# Antibody Fv variants against an HTH cro/C1-type domain-containing protein

The target was an HTH cro/C1-type domain-containing protein.

Target sequence (residues written without a prefix): MASLGYGYYPTHPGEVLKDELEARGISQRKFADSIGMGYSVLNEILNGRRSMTTTSALIFEAALNVPADALMRLQLKYDMQTARKNTTLADRLKKIAQTAAVL

Starting Fv (heavy chain H: and light chain L:, each numbered sequentially): VH: EVQLVESGGGLVQPGGSLKLSCAASGFTLSDYHINWVRQAPGKGLEWVARIFSKRIFYDTYYADSVKDRFTISRDDSKNTAYLQMNNLKTEDTAVYYCARIGTPKGSSFDYWGQGTLVTVSS VL: QTVVTQEPSLTVSPGGTVTLTCGSSTGAINDKIRLNWVQQKPGQAPRGLIGSTNKRDSGTPARFSGSLLGGKAALTLSGVQPEDEAEYYCLLQGAYSDVFGGGTKLTVL

In silico complex, binder last:
């Protein structure tokens, strides 16, 4: 059970698809073949190592009837939460905000 | 043993509001997507709304004819889905069914409730 | 947008064979996973009959079969029984919305 509270890793849309494939009893290799995607590319998406693109989300929607819009909202949320936890970026953004205050 | 029971139908004036309930038993609602489908007297079936399961974060979608007036929701702790209907019109008069989408087999509407009648009349 | 078209009515004798068809306004139906059939007997709630083009739901008699024929969906009843008298809807299920056909009223004489 995933929590949406602060201080935990955000849900990657690949986790939703991995759960869906398991529920249907479809192997990742068979699924990759059926949608014309390289197995390694699919595996990286399903394990959160590769971002889901709009094209990939539409392919998954066509194959599994899972809304691409919902998948892309998850990817955006994941990316934003991950980026906000990056301390180097946070320091840069603080400096940018200080500079913008004199514009 | 799988059952869906709709309630909350009745007579309402145009512009009024009504909230329908769909109580599930014999299965865990959070694992399933739920649809509302309606049937006007003497007419065919018309899809109204879908709420996806917890797995898809309860995402919701609506037919154009009811968008912005109807809100589908669920309370998985009560094993119940809902349809809030606002600004009702005479063309909303129908028997309203809730239906379960089967998983993991895909997209069949495998179980339906018996329906609840909504009449919108002056 | 999408209109799903079915024969308004068909008649068949007990023991006979009948095929109901389902066409889409957007062209040939070739998406097997999204095609479903629903049965509604007079005075009763609907029930699921077939999903994913040809997969019978639990409790669906073997005399019901689904297929794709010439860009249309087809529901074939072989050895029709009097209790098969019902209205049959095809359903194109999408991720965002579902579209029911107008329904075929099957009369068993």
């Amino acid at each position: 059970m995933a929590s949406l509270g602060y201080g935990y890793y955000p849900t990657h849309p690949g986790e939703v698809l991995k759960d869906e494939l398991e529920a249907r009893g479809i192997s990742q290799r068979k699924f990759a073949d059926s949608i014309g995607m390289g197995y390694s590319v699919l595996n990286e998406i399903l394990n959160g190592r590769r971002s889901m693109t709009t094209t990939s989300a539409l392919i998954f929607e066509a194959a599994l009837n899972v809304p691409a819009d919902a998948l892309m909202r998850l990817q955006l949320k994941y990316d934003m939460q991950t980026a906000r936890k990056n301390t180097t970026l946070a320091d840069r953004l603080k400096k940018i905000a200080q500079t913008a205050a004199v514009l | 043993e799988v059952q869906l029971v709709e309630s909350g139908g009745g007579l309402v004036q145009p512009g009024g509001s009504l909230k329908l309930s769909c109580a599930a038993s014999g299965f865990t609602l959070s694992d399933y997507h739920i649809n509302w489908v309606r049937q006007a007297p003497g007419k065919g079936l018309e899809w109204v709304a879908r709420i996806f399961s917890k797995r898809i974060f309860y995402d919701t979608y609506y037919a154009d004819s009811v968008k912005d007036r109807f809100t589908i929701s669920r309370d998985d702790s009560k094993n119940t889905a809902y349809l809030q209907m606002n600004n009702l019109k005479t063309e909303d008069t129908a028997v309203y069914y809730c239906a379960r989408i089967g998983t993991p087999k895909g997209s069949s509407f495998d179980y339906w409730g018996q329906g609840t009648l909504v009449t919108v009349s002056s | 947008q999408t209109v799903v078209t079915q024969e308004p009515s068909l008649t068949v004798s007990p023991g006979g064979t009948v095929t109901l068809t389902c066409g889409s306004s957007t062209g040939a139906i070739n998406d097997k996973i999204r095609l479903n059939w629903v049965q509604q007997k007079p005075g009763q709630a609907p029930r699921g009959l077939i999903g994913s083009t040809n997969k019978r739901d639990s409790g669906t008699p073997a005399r019901f079969s689904g297929s794709l024929l010439g860009g249309k969906a087809a529901l074939t009843l072989s050895g029709v029984q009097p209790e098969d008298e019902a209205e049959y809807y095809c359903l194109l299920q999408g991720a965002y919305s579902d579209v029911f056909g107008g329904g075929t009223k099957l009369t068993v004489l």

All structures and binding outcomes here were predicted by computation, and none was tested in an experiment.

## Round 1: H:F57K and L:Y96L

H:F57, in CDR-H2, rested against target T11 and L74. L:Y96, in CDR-L3, lay against E61, P67 and D69, hydrogen-bonding to both acids and to the backbone of A68 and D69. With lysine and leucine in their places, the variant was predicted to bind about as well as the start, which remained the running best.

The Fv took a different pose, with H:K57 on Y9 and salt-bridged to E15, and L:L96 on V16. The tie probably reflected an alternative fit rather than interchangeable side chains.

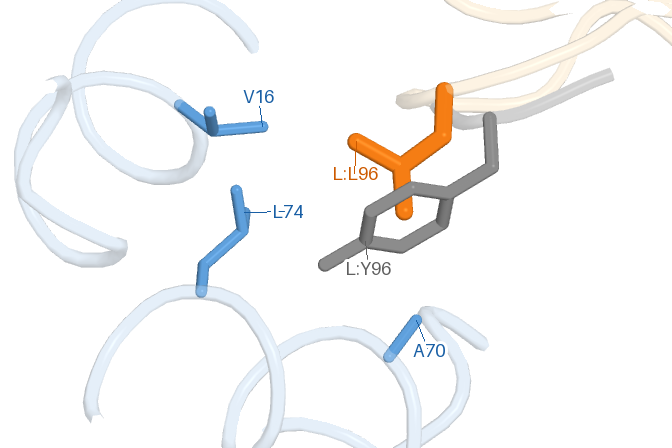
L:Y96L with target V16, A70 and L74, the old binder laid onto the new pose (old side chain gray, new one orange, target residues blue). Throughout, dashed lines are the polar contacts of just the one model drawn; a bond that most other predictions lack is treated as absent in the text.

## Round 2: H:P104I and L:Y96L

The same replacement of the tyrosine on E61, P67 and D69 came with isoleucine for H:P104, a CDR-H3 residue touching A23. This variant was less likely to bind than the running best, by the model.

No reliable pose emerged. Leucine lacks tyrosine's hydrogen-bonding hydroxyl, and removing proline can loosen a loop, so either edit may have contributed.

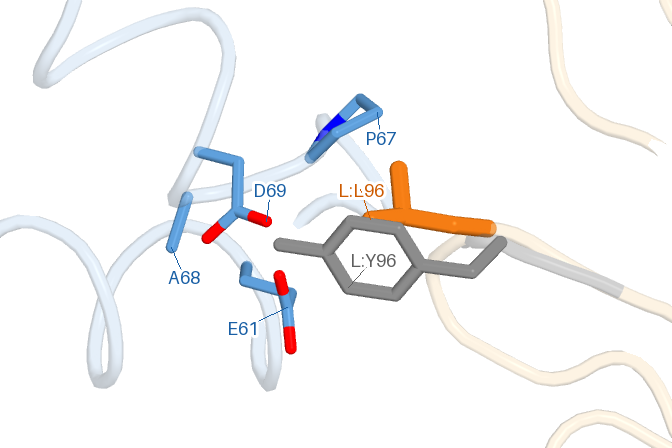
L:Y96L with target E61, P67, A68 and D69, the variant laid onto the earlier design's pose.

## Round 3: H:I56L and L:K32L

Leucine replaced both H:I56 in CDR-H2, which grazed V16, V66 and A70, and L:K32 in CDR-L1, which had no stable partner. The variant was predicted to bind far better and became the running best.

H:L56 settled against V16, while L:L32 made no lasting contact. H:F57 gained packing on A70 and R73, and the L:Q93 backbone bonded to N65, although H:Y61 left P67 and L:Y96 lost some of its hold on A68 and D69. Leucine branches farther from the backbone than isoleucine and may have seated CDR-H2 better on this nonpolar patch, but neither edit was tested alone.

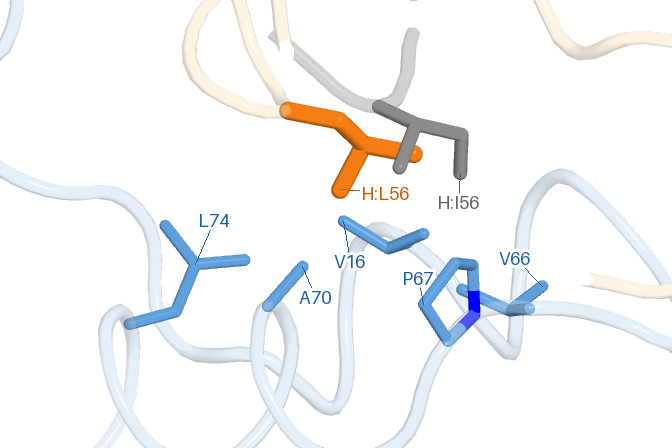
H:I56L with target V16, V66, P67, A70 and L74.

## Round 4: L:Q93S and L:A95G

Both edits shortened CDR-L3 side chains. L:Q93 had bonded to N65 through its backbone, and L:A95 had nestled against E61, N65 and P67. The pair was predicted to bind worse than the running best.

L:S93 only brushed N65, and L:G95 traded the alanine's packing for a hydrogen bond between its backbone and that of N65. Losing the methyl group and loosening the loop may have outweighed new contacts elsewhere with P67 and R24.

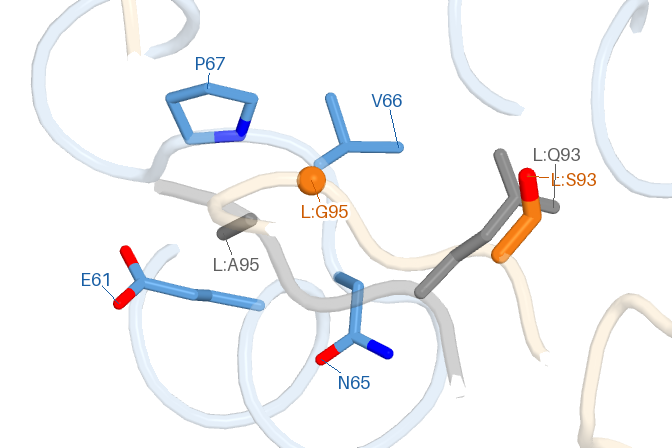
L:A95G and L:Q93S with target E61, N65, V66 and P67.

## Round 5: H:R55Y and L:Y96W

H:R55, in CDR-H2, lay along T11 and V16 and formed a salt bridge with D19, while L:Y96 bonded to E61 and covered P67. With tyrosine and tryptophan there, the Fv was far less likely to bind, by the model.

Its placement was too uncertain to read contacts from. Plausible costs were the lost positive charge beside D19 and a bulkier ring, lacking the hydroxyl, beside E61.

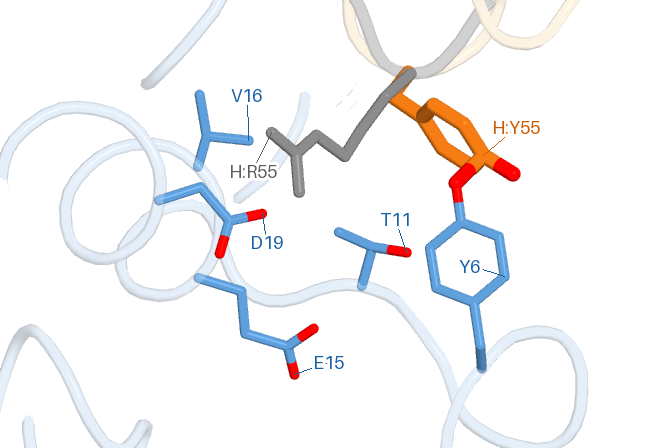
H:R55Y with target Y6, T11, E15, V16 and D19.

## Round 6: H:G106K and L:S52Y

Two small residues grew: H:G106 in CDR-H3, which skimmed A23, and L:S52 in CDR-L2, which skimmed R24. Predicted binding was essentially unchanged, and the running best stood.

L:Y52 hydrogen-bonded to E20 and leaned on A23 and R24, but H:K106 found no steady partner and L:Q93 lost its bond to N65. Gains and losses may have cancelled.

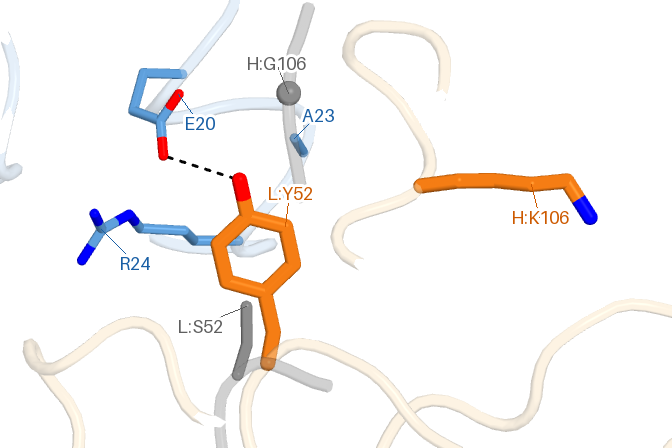
L:S52Y and H:G106K with target E20, A23 and R24.

## Round 7: H:K54T and H:R55K

In CDR-H2, threonine replaced H:K54, which had no regular target contact, and lysine replaced the arginine on T11, V16 and D19. The variant was predicted to bind worse.

H:K55 kept the D19 salt bridge but not the packing on T11 and V16, and H:T54 stayed unengaged. This suggested that arginine's length and flat guanidinium group mattered alongside its charge, though the threonine could also have had a cost.

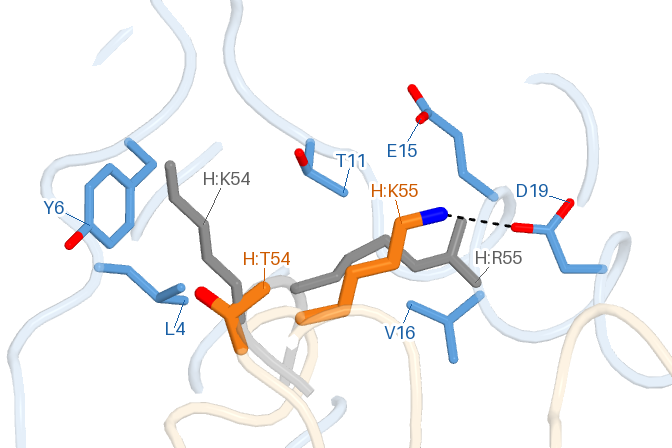
H:R55K and H:K54T with target L4, Y6, T11, E15, V16 and D19.

## Round 8: H:R55E and H:K105T

These edits reversed the charge of H:R55, the partner of D19, and neutralized H:K105 in CDR-H3, the partner of E22. By the model, the result was less likely to bind than the running best.

Both salt bridges disappeared. H:E55 still touched V16, and H:T105 hardly reached E20. A more negative binder probably suited this acidic stretch of helix poorly.

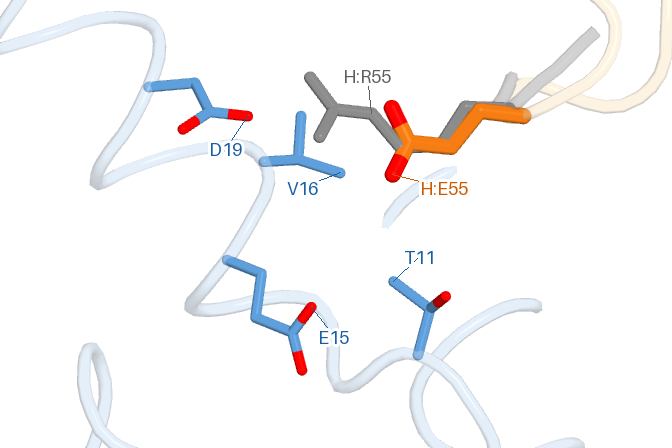
H:R55E with target T11, E15, V16 and D19.

## Round 9: H:K54M and L:S52Y

Methionine replaced the unengaged H:K54, and tyrosine again replaced L:S52 at the edge of R24. This combination was predicted to bind better, and both edits entered the running best.

L:Y52 rested on A23 and R24, whereas H:M54 made no consistent contact. The added ring surface may have helped, but the same tyrosine had brought no net gain in round 6, and the contacts did not clearly explain the difference.

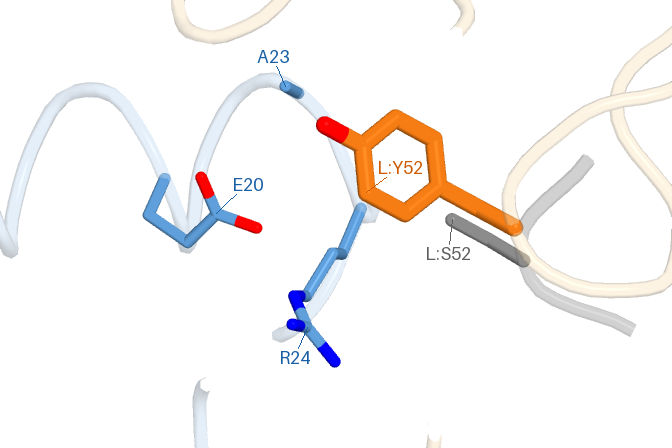
L:S52Y with target E20, A23 and R24.

## Round 10: H:R55Y and L:A95H

Aromatic rings replaced H:R55, which held T11, V16 and D19, and L:A95, which sat against E61, N65 and P67. The variant was predicted to bind far worse than the running best.

The model could not place it with confidence. Tyrosine could not supply the salt bridge, and histidine may have been too large for the alanine's niche.

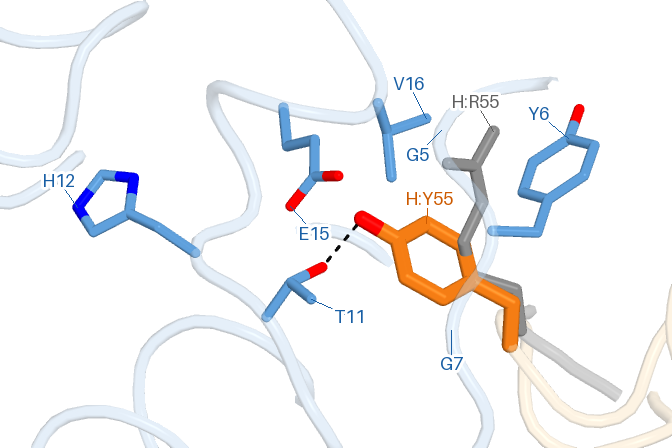
H:R55Y with target G5, Y6, G7, T11, H12, E15 and V16.

## Round 11: H:T103I and L:A95L

H:T103 in CDR-H3, without a firm target contact, became isoleucine, and the alanine on E61, N65 and P67 became leucine. The model rated this Fv less likely to bind.

H:I103 remained unengaged. L:L95 kept the alanine's partners and added V66, but neighboring L:Y96 lost both its hydrogen bond and its packing with E61, and H:P104 came off D19. The larger side chain may have made room for itself at the tyrosine's expense.

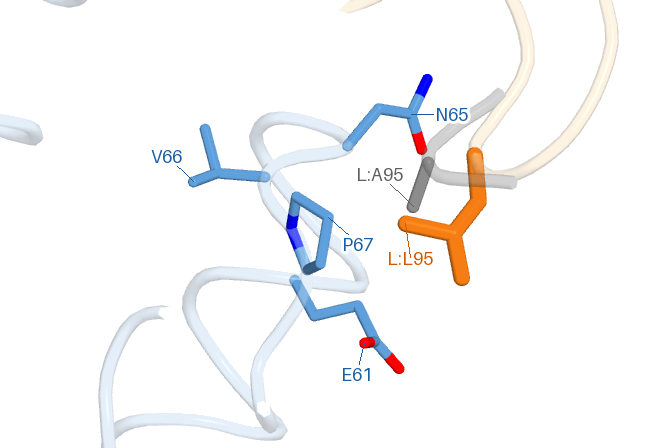
L:A95L with target E61, N65, V66 and P67.

## Round 12: H:R55Y and H:F57Q

Both edits fell in CDR-H2, where H:R55 engaged T11, V16 and D19, and H:F57 covered A70, R73 and L74. The variant was predicted to bind far worse.

H:Y55 retained V16 but offered D19 a hydrogen bond in place of a salt bridge, and H:Q57 reached only L74. The loop had probably given up both its charge pairing and much of its hydrophobic grip.

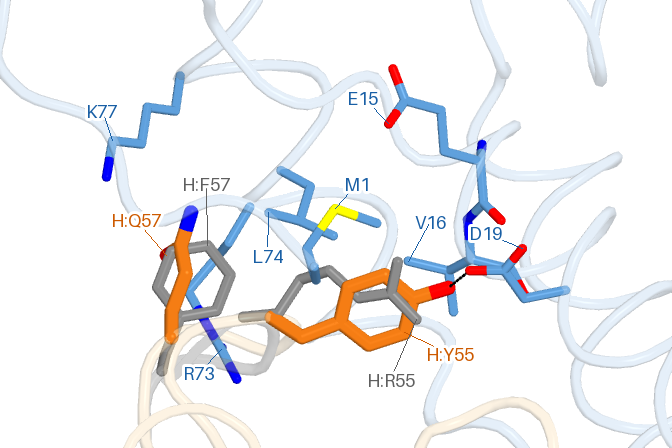
H:R55Y and H:F57Q with target M1, E15, V16, D19, R73, L74 and K77.

## Round 13: L:Y52S and L:G94L

L:Y52, lying on A23 and R24, returned to serine, and L:G94 in CDR-L3, which scarcely met N65, became leucine. The variant was more likely to bind, by the model, and took over as the running best.

L:L94 pressed against N65, while L:S52 only grazed A23 and R24. The L:A95 backbone now bonded to N65, L:L32 reached I26, and L:R34 met R24, although H:P104 left D19. The light chain seemed to sit more snugly, perhaps through filling the space by N65, removing the ring by R24, or both.

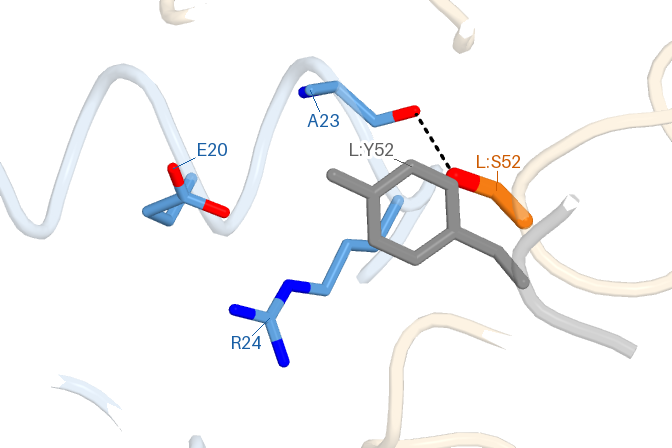
L:Y52S with target E20, A23 and R24.

## Round 14: H:D59Q and L:A95L

H:D59 in CDR-H2 formed a salt bridge with R73, and L:A95 fitted against E61, N65 and P67 with a backbone bond to N65. With glutamine and leucine substituted, the Fv was predicted to bind worse than the running best.

Neutral H:Q59 made only glancing contacts, and L:L95 kept the packing but lost the backbone bond. Its neighbors L:L94 and L:Y96 lost packing on N65 and E61, respectively. Crowding in CDR-L3 and the missing salt bridge probably outweighed extra contacts at H:L56.

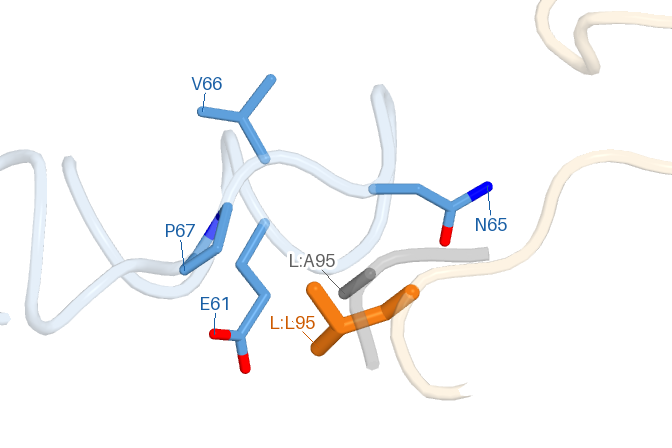
L:A95L with target E61, N65, V66 and P67.

## Round 15: L:L32E and L:S52E

Glutamate replaced L:L32, which touched I26 and bonded through its backbone to R24, and L:S52, which lightly met A23 and R24. By the model, this variant was far less likely to bind.

Neither acid paired with R24: L:E32 had no stable contact and L:E52 just brushed A23. The pose shifted, and H:R55 slipped off T11 and V16. Lost nonpolar contact with I26 and repulsion from nearby target acids such as E20 were possible causes.

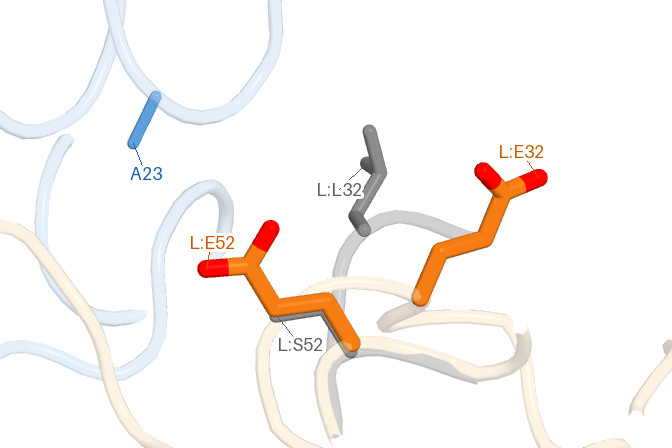
L:L32E and L:S52E with target A23, the old binder laid onto the new pose.

## Round 16: H:R55S and H:G106Y

Serine replaced the arginine spanning T11, V16 and D19, and tyrosine replaced the glycine at the fringe of A23. The variant was predicted to bind far worse.

H:S55 made only faint contact with Y8 and L74, and H:Y106 still merely skimmed A23. Short, uncharged serine apparently could not do the arginine's work, and the new ring offered little in return.

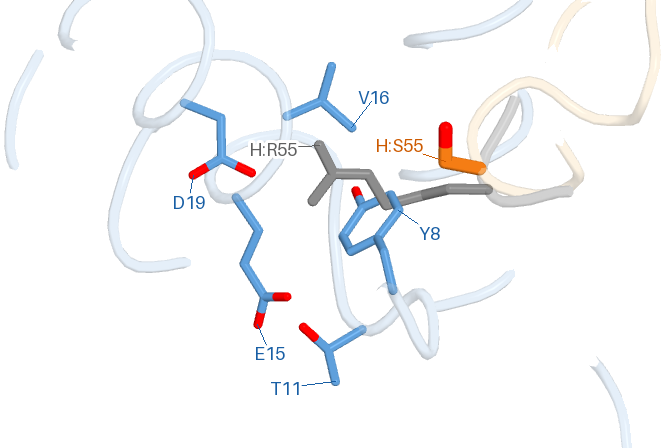
H:R55S with target Y8, T11, E15, V16 and D19.

## The overall best design

The round 13 variant ranked highest and was predicted to bind far better than the start, with a confidently modelled interface. It carried H:K54M, H:I56L, L:K32L and L:G94L.

Final sequence: VH: EVQLVESGGGLVQPGGSLKLSCAASGFTLSDYHINWVRQAPGKGLEWVARIFSMRLFYDTYYADSVKDRFTISRDDSKNTAYLQMNNLKTEDTAVYYCARIGTPKGSSFDYWGQGTLVTVSS VL: QTVVTQEPSLTVSPGGTVTLTCGSSTGAINDLIRLNWVQQKPGQAPRGLIGSTNKRDSGTPARFSGSLLGGKAALTLSGVQPEDEAEYYCLLQLAYSDVFGGGTKLTVL

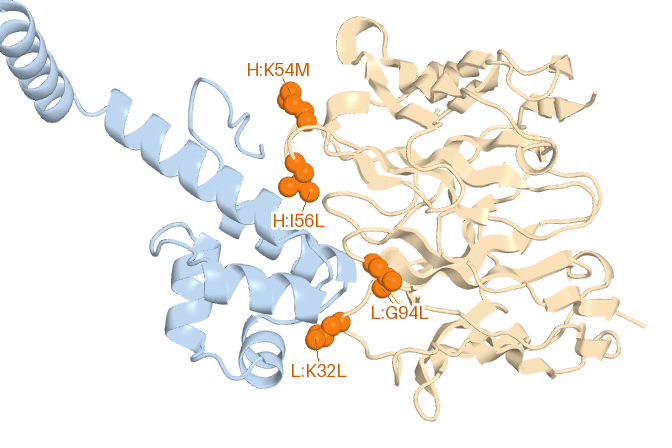
The whole final complex, with the target pale blue, the binder pale orange and side chains that differ from the start as orange spheres.

## What the predictions favored

Edits came in pairs, so preferences at single positions remained inferences. In CDR-H2, the predictions favored nonpolar packing flanked by salt bridges. H:F52 lay on P67, H:L56 on V16, and H:F57 on A70, R73 and L74. H:D59 supplied an acid for R73, while H:R55 supplied both a positive charge for D19 and the reach to cover T11 and V16.

In CDR-L3, they favored a close fit around E61, N65 and P67: nonpolar L:L94, small L:A95, and the ring and hydroxyl of L:Y96. Nearby, L:L32 covered I26, L:K55 lay against R24, and L:D31 and L:R34 formed salt bridges with K30 and E20, respectively.

The predictions argued against replacing H:R55, even with lysine, and against either shrinking or enlarging L:A95. They also disfavored variants that removed salt bridges or put acids at both L:L32 and L:S52. Extra bulk was best avoided wherever it cost a neighboring residue its hold on the target.